# An antibody Fv against a helical face of an ArsC family reductase

A glutamate on one helix of the target, an ArsC family reductase from Gammaproteobacteria, is the landmark of this site. The first heavy-chain loop of the starting antibody meets it with backbone and side-chain hydrogen bonds and lays a leucine against it.

Target sequence: MTVKIFGIKNCDTMKKAFKFFEQHNIDFEFHDYKKQGLSEALAQEFIAHIPLETLVNKRGTTWRKLDDAIKDRLSTDNAAALMIENTSVIKRPIVLNKGQYLVGFNLGDYEKEFC

Starting Fv: VH: EVQLVESGGGLVQPGGSLRLSCAASGFTIRLYPMNWVRQAPGKGLEWVGEIKSIVYFGTTHYAESVKGRFTISRDDSKNSLYLQMNSLKTEDTAVYYCARITYGADGGSGGTPGLDPWGQGTTVTVSS VL: DIVMTQTPLSLSVTPGQPASISCKSSQSLVDDEGDNLLNWVLQKPGQSPQRLIYEASNRASGVPDRFSGSGSGTDFTLKISRVEAEDVGVYYCMQLLGLITFGQGTKLEIK

Predicted complex (target, then binder):
């Protein structure tokens, strides 16, 4: 199965992940939220396999701009709608390899998974 | 397939009421902002109102021409959108469309918003 | 409300010739991400409206490449490089920066 990477192209952590894969000759498919969007099925897949505290980037500008009422109500019931409407709230990158998800870029974690 | 089907149109007298339905299939309606748009005979498109996704607590907004008379609601268990129209006027005569907010090229997310899909429309005629 | 003004309101075109439709908004349609929240919608005779262009210049899925959008801020253009018989209908620009509003529509006919 080919490695899948999810995110947006113009992001520092995404560029680091792309560089890692290229330098190690790892074939991958890129899912660009800006071009392909986030389907309901993909959103639910993320929620099922990634804890919300890890999946949602609460340190990012997109999250901080949200009204407090929205932030306070975040749950697995409404997270799909949040991500579909605001893909920038999703922690970047998300990498799927052999059924395992890596969230965010960490060189050590990538070396353990791919090297 | 993603699809919207409106129903409930018909002939009604001025001052009367009518409820339109919009059945959604192929997607979960509460996850997307939904809109009503109408088109009077021989006229252009006119936005009627919206209901936001569950992220924004289903907050509604209306065009000034219908505010106070029309109410948008959603029934998540039936995957359906409704437009309750009260105190109808002859100028409310139109084909009424429901439409989903989508993001990006083809119904995904992460892009800028647009209306896709649109339903086939249901005709409301307000006449004595 | 953001007012959308289309010109011309009617356009008669010989098959195979180009067509151009202008849309102007009463205020900038650029959002806080720098994106233009301008769509073009086509309503063919007897049909529901369908999305044609999003984000001012991106074609929706299934839209032929003879359609192109351009512009930014308050001035936008839809172009058809070579008009075909199936392109007949009414074209609307619409904005989604504020509460949705539409232009008056441009009726395209074959001459």

All structures and outcomes here are computed rather than measured, with each effect judged by comparing predicted interfaces. Antibody residues carry the prefix H: or L: for the heavy or light chain, and target residues carry none. Numbering is sequential along each chain and follows no antibody scheme.

At the start, H:Thr28, H:Leu31 and H:Tyr32 surround that glutamate, Glu40. CDR-H2 covers a largely nonpolar patch around Ile70, Ala81 and Leu82, and L:Asp32 forms a salt bridge with Lys65. Each trial makes one or more swaps in the incumbent, the best design so far, and is compared with it.

## The heavy-chain loops around Glu40 and Ile70

Trial 1 makes H:Leu31→His/H:Ser53→Asn, and predicted affinity decreases sharply. In the incumbent, H:Leu31 rests against Glu40, Ala80 and Ala81, while H:Ser53 hydrogen-bonds to Glu85. A polar ring may suit the alanine surface poorly, but the variant cannot be placed reliably, and neither swap can be singled out. Both are dropped.

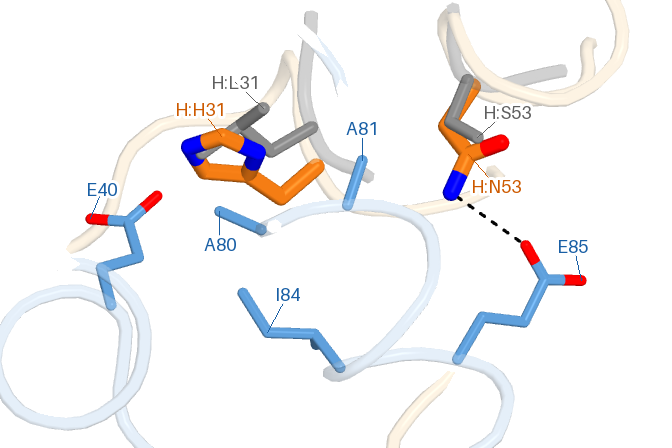
H:Leu31→His/H:Ser53→Asn near Glu40, Ala81 and Glu85, with old side chains in gray, new ones in orange and target residues in blue. Throughout, dashed lines are the polar contacts of just the one model drawn; a bond that most other predictions lack is treated as absent in the text.

With H:Tyr32→Glu/H:Tyr56→Ile, the design in trial 2 is predicted to bind far worse and is set aside. H:Tyr32 ordinarily hydrogen-bonds to Glu40 and leans on Ile84, and H:Tyr56 lies against Ile70. The variant has no dependable pose. Plausible causes include the loss of the aromatic rings and a new negative charge beside Glu40.

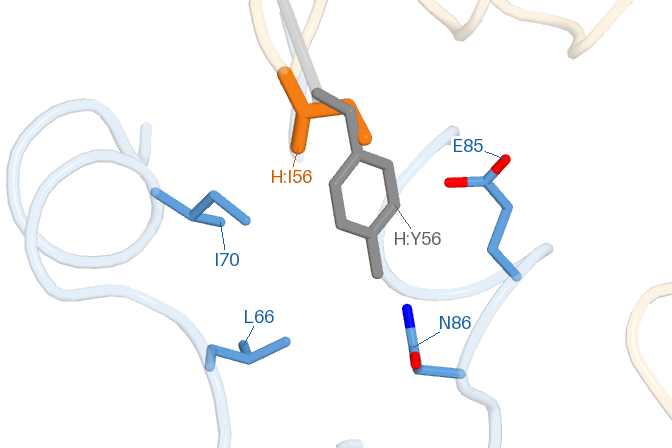
H:Tyr56→Ile, overlaid on the earlier pose, with Leu66, Ile70, Glu85 and Asn86.

Trial 3 combines H:Thr28→Leu/H:Gly108→Ser/H:Ser109→Thr, giving a large decrease in predicted affinity. H:Thr28 hydrogen-bonds to Glu40 through both backbone and side chain, whereas the CDR-H3 pair has no lasting contact with the target. Leucine lacks the hydroxyl, and the other swaps could restrict the shape of CDR-H3, but the pose is too uncertain to separate these explanations. The starting design remains the incumbent.

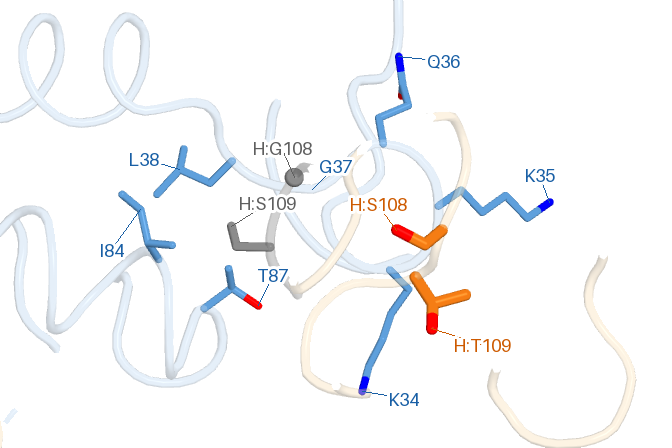
H:Gly108→Ser/H:Ser109→Thr, overlaid on the earlier pose, with Lys34 through Leu38, Ile84 and Thr87.

## CDR-H3, CDR-H1 and the light-chain edge

In trial 4, H:Leu115→Arg/L:Leu97→Lys increases predicted affinity greatly. Neither position holds on to the target before or after the swaps, but the antibody shifts on the site. H:Tyr56 gains a hydrogen bond to Asn86, L:Glu33 gains one to Thr62, and L:Asp35 forms a salt bridge with Lys34, while H:Ser53 gives up its bond to Glu85. The benefit therefore seems indirect, arising from a pose that engages more of the acidic CDR-L1 loop. Both swaps are carried forward, their separate shares unknown.

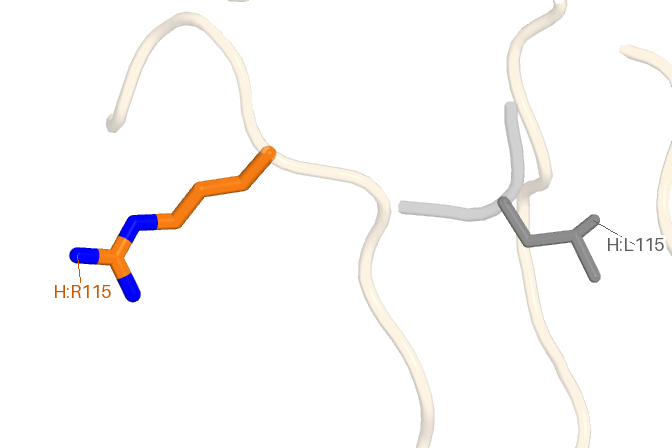
H:Leu115→Arg, with the old antibody overlaid on the new pose and no target residue near enough to draw.

Trial 5 introduces H:Thr102→Arg, and the design is predicted to bind better. The threonine makes no sustained contact, whereas the arginine hydrogen-bonds to the backbone of Ile84, probably because its length brings a donor within reach of the carbonyl. H:Tyr103 loses its packing against Glu85, apparently at a smaller cost. The arginine joins the incumbent.

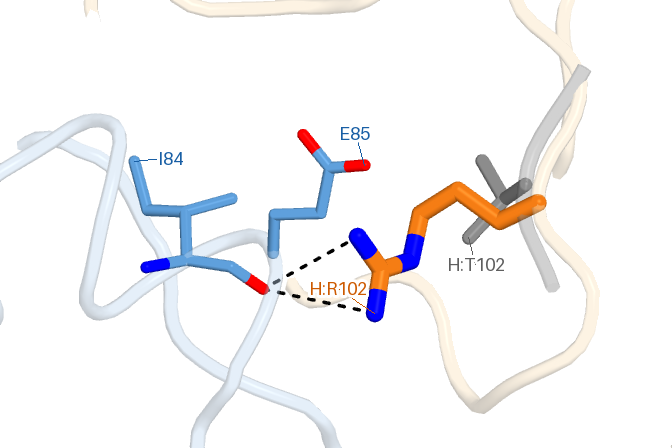
H:Thr102→Arg beside Ile84 and Glu85.

H:Leu31→Asp/H:Ala105→Thr, in trial 6, decreases predicted affinity steeply and is discarded. The incumbent sets H:Leu31 against Glu40 and Ala81, and H:Ala105 against Lys35 and Gln36. No trustworthy pose emerges for the variant. Aspartate could be repelled by Glu40, and the branched threonine could crowd a place where alanine fits.

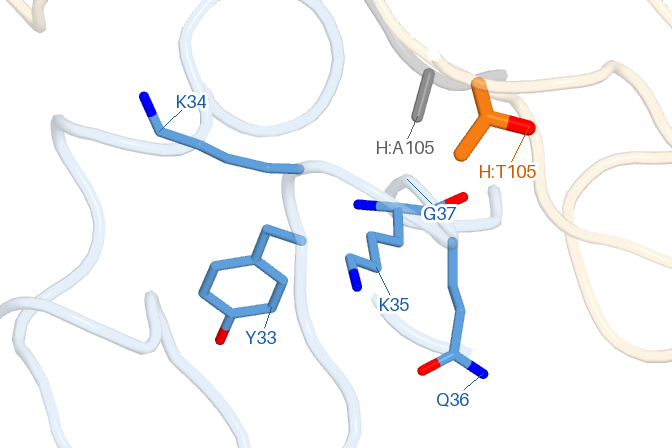
H:Ala105→Thr beside the target stretch from Tyr33 to Gly37.

Trial 7 makes H:Asp116→Gly, leaving predicted affinity essentially unchanged. Neither residue engages the target steadily at this CDR-H3 position, which is consistent with the side chain mattering little to the interface. The incumbent keeps its aspartate.

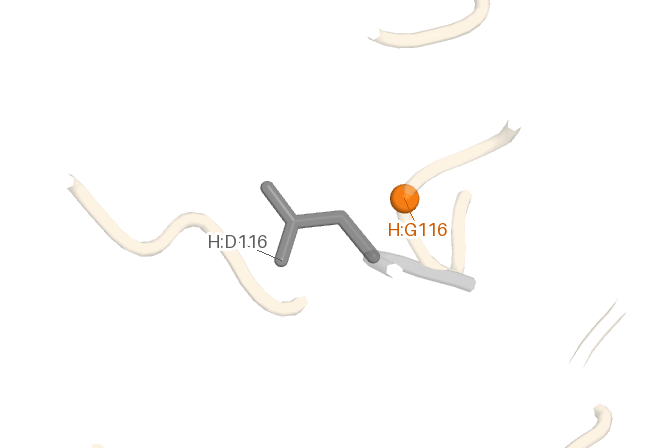
H:Asp116→Gly, with no target residue close enough to be shown.

With H:Leu31→Val alone, the trial 8 design is predicted to bind worse. Valine keeps the contact with Ala81 but loses the one with Glu40, and H:Ile54 comes away from Asn78. In this background the shorter side chain seems unable to span the same surface, so leucine stays.

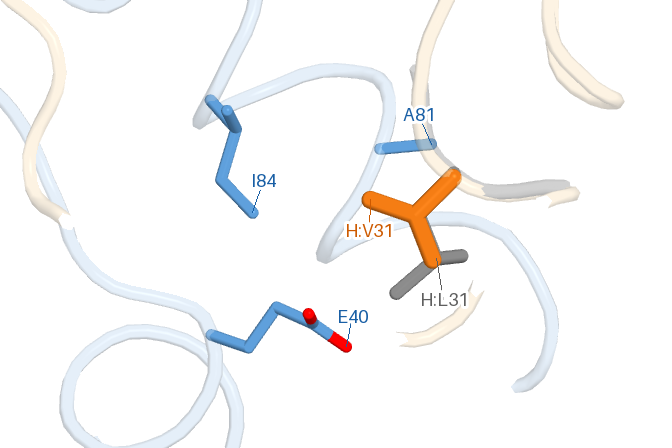
H:Leu31→Val among Glu40, Ala81 and Ile84.

Trial 9 tests the framework swap L:Tyr54→Asp, and predicted affinity decreases by a wide margin. The tyrosine hydrogen-bonds to the backbone of Lys34, while the aspartate finds no stable partner on the target. An acid might look suitable near Lys34 and Lys35, but it probably lacks the reach that the tyrosine ring gives its hydroxyl. The swap is rejected.

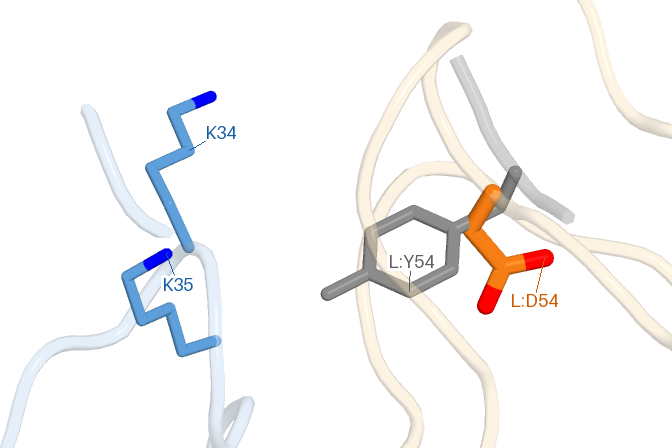
L:Tyr54→Asp with Lys34 and Lys35.

## CDR-H1 and CDR-H2 along the helices

Trial 10 applies H:Arg30→Asn/H:Leu31→Val/H:Tyr103→Lys, and predicted affinity increases. H:30 has no regular target contact with either side chain, and H:103 goes from grazing Glu85 to making no steady contact. Valine at H:31 now reaches both Glu40 and Ala81, as leucine does, and H:Val55 gains a contact with Asn78. Since the same valine is unfavorable alone in trial 8, one or both accompanying swaps appear to compensate, perhaps by changing how the loops settle. All three enter the incumbent.

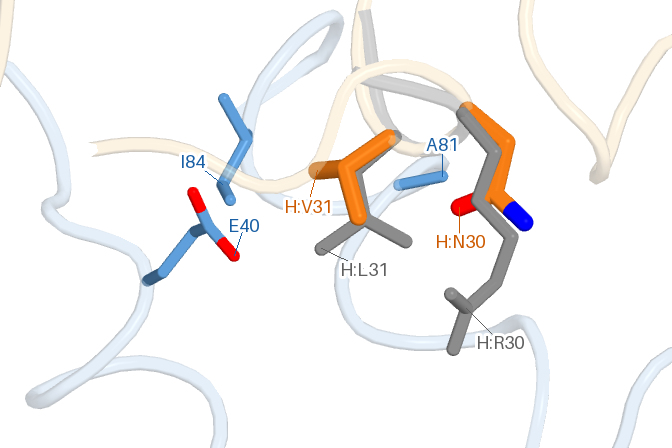
H:Arg30→Asn/H:Leu31→Val with Glu40, Ala81 and Ile84.

In trial 11, H:Ser53→Thr/H:Phe57→Tyr/L:Asn58→Asp yields a design predicted to bind worse. Threonine at H:53 only brushes Ala81 and Glu85, as serine does. H:Phe57 lies across Ala69, Ile70 and Arg73; the tyrosine keeps only the Arg73 packing, while hydrogen-bonding to Arg73 and the Ala69 backbone. L:Asp58 adds a salt bridge to Lys35 from a previously unengaged position, but H:Tyr56 loses its bond to Asn86. The new polar contacts apparently fail to repay these losses, and none of the swaps is kept.

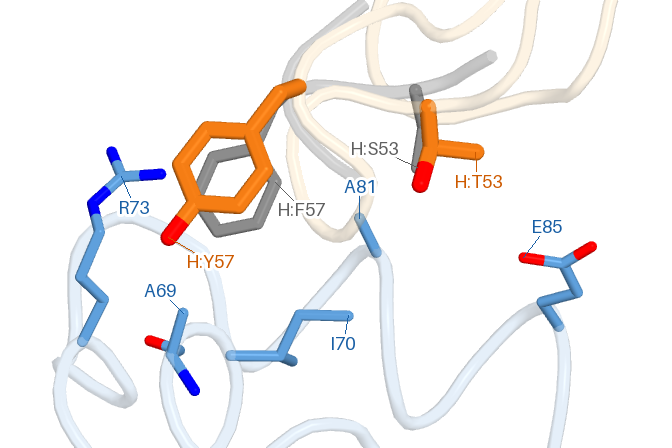
H:Ser53→Thr/H:Phe57→Tyr with Ala69, Ile70, Arg73, Ala81 and Glu85.

Trial 12 pairs H:Pro33→Ser/L:Glu55→Asp, and predicted affinity stays about level. The proline sits against Glu85, which the serine only skims, and shortening L:Glu55 removes a glancing contact with Lys34. Neither contact seems essential, although opposing effects cannot be excluded. The incumbent stands.

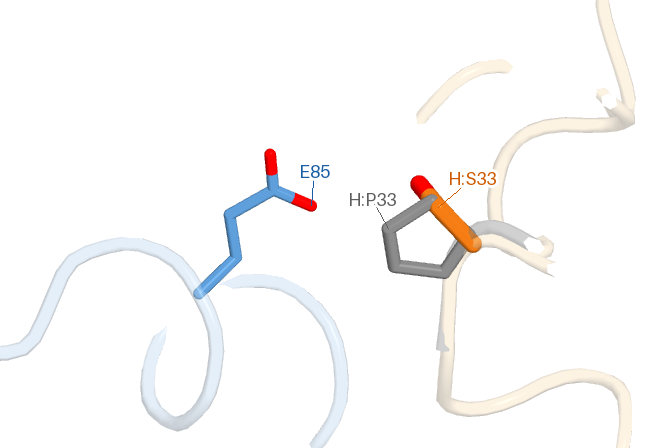
H:Pro33→Ser next to Glu85.

After H:Thr28→Ile in trial 13, the design is predicted to bind about as well as before. The backbone hydrogen bond to Glu40 survives, nonpolar contact replaces the side-chain bond, and H:Val31 no longer rests on Glu40. The hydroxyl thus looks dispensable here, which cautions against blaming its loss for trial 3. With no gain from the swap, threonine is retained.

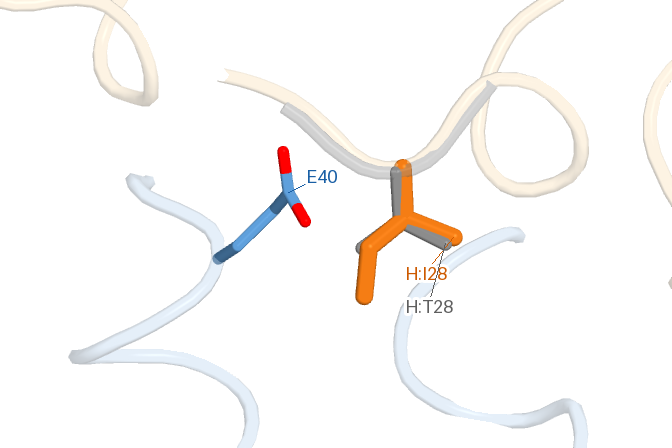
H:Thr28→Ile next to Glu40.

Trial 14, H:Ser53→Gly/H:Tyr56→Phe, decreases predicted affinity. Phenylalanine still meets Ile70, but lacks the tyrosine's hydrogen bond to Asn86 and its packing against Glu85. Glycine gives up the serine's faint contacts with Ala81 and Glu85. Elsewhere, H:Arg102 gains a salt bridge to Glu85 and H:Ile54 parts from Asn78. The missing tyrosine hydroxyl is a plausible cause, though the paired swaps do not isolate it, and neither is adopted.

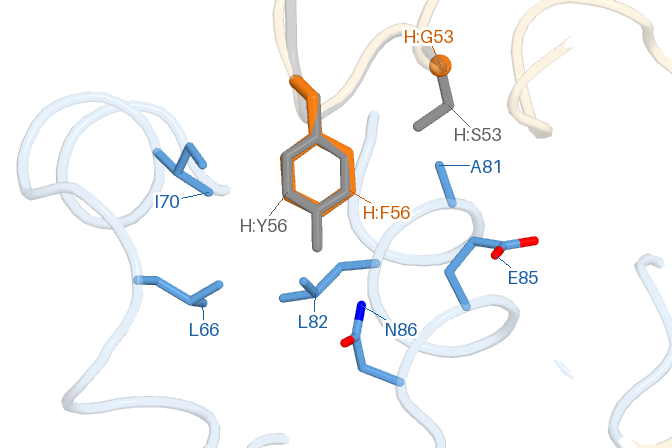
H:Ser53→Gly/H:Tyr56→Phe with Ile70, Ala81, Glu85 and Asn86.

Trial 15 makes H:Tyr56→Val, and the result is predicted to bind much worse. Valine retains the Ile70 contact but reaches neither Glu85 nor Asn86, and the neighboring H:Val55 loses touch with Asn78. Together with the isoleucine and phenylalanine variants, this suggests that a nonpolar contact with Ile70 is not enough, and that the position benefits from a ring tipped with a hydroxyl. Tyrosine stays.

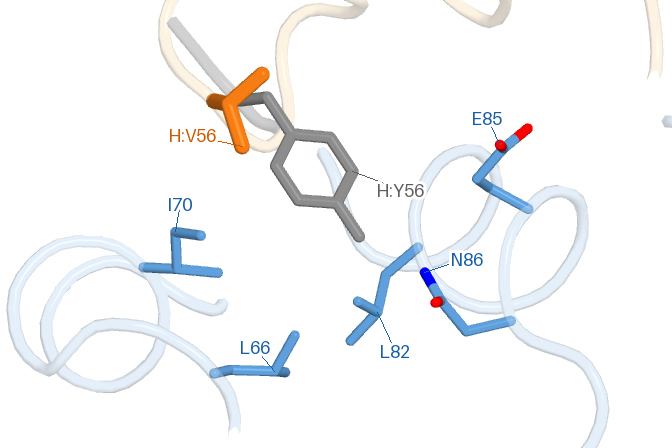
H:Tyr56→Val with Leu66, Ile70, Leu82, Glu85 and Asn86.

## The whole interface

The best design overall is that of trial 10, which is predicted to bind far better than the start and has a confidently modelled interface. It carries H:Arg30→Asn/H:Leu31→Val/H:Thr102→Arg/H:Tyr103→Lys/H:Leu115→Arg/L:Leu97→Lys.

Final Fv: VH: EVQLVESGGGLVQPGGSLRLSCAASGFTINVYPMNWVRQAPGKGLEWVGEIKSIVYFGTTHYAESVKGRFTISRDDSKNSLYLQMNSLKTEDTAVYYCARIRKGADGGSGGTPGRDPWGQGTTVTVSS VL: DIVMTQTPLSLSVTPGQPASISCKSSQSLVDDEGDNLLNWVLQKPGQSPQRLIYEASNRASGVPDRFSGSGSGTDFTLKISRVEAEDVGVYYCMQLKGLITFGQGTKLEIK

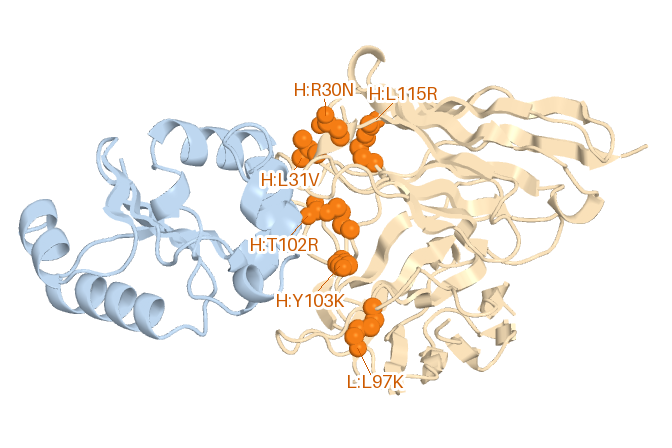
The final complex, with the target in pale blue, the antibody in pale orange and side chains that differ from the start as orange spheres.

The predictions favor a binder that covers the nonpolar helical patch and reaches polar partners around it with long side chains. Single swaps support tyrosine at H:56, spanning Ile70, Glu85 and Asn86; tyrosine at L:54, bonding to the backbone of Lys34 and Lys35; and arginine at H:102, reaching the Ile84 backbone. H:Ile54, H:Val55 and H:Phe57 supply further nonpolar cover.

Around Glu40, the favored arrangement has a backbone hydrogen bond from H:28, where threonine or isoleucine serves, and a tyrosine at H:32. H:31 is best kept aliphatic, with valine faring well only alongside the swaps at H:30 and H:103. On the light-chain side, L:Asp32, L:Glu33 and L:Asp35 pair with Lys65 and Lys34, although no trial tests these acids directly. H:Arg115 and L:Lys97 are favored as a pair, apparently for their effect on the pose.

The predictions argue against short replacements for H:Tyr56 and L:Tyr54. Less certainly, because the evidence comes from combined swaps, they also disfavor acids facing Glu40, added bulk at the small CDR-H3 residues H:105, H:108 and H:109, and new polar contacts gained at the expense of existing packing or the bond to Asn86.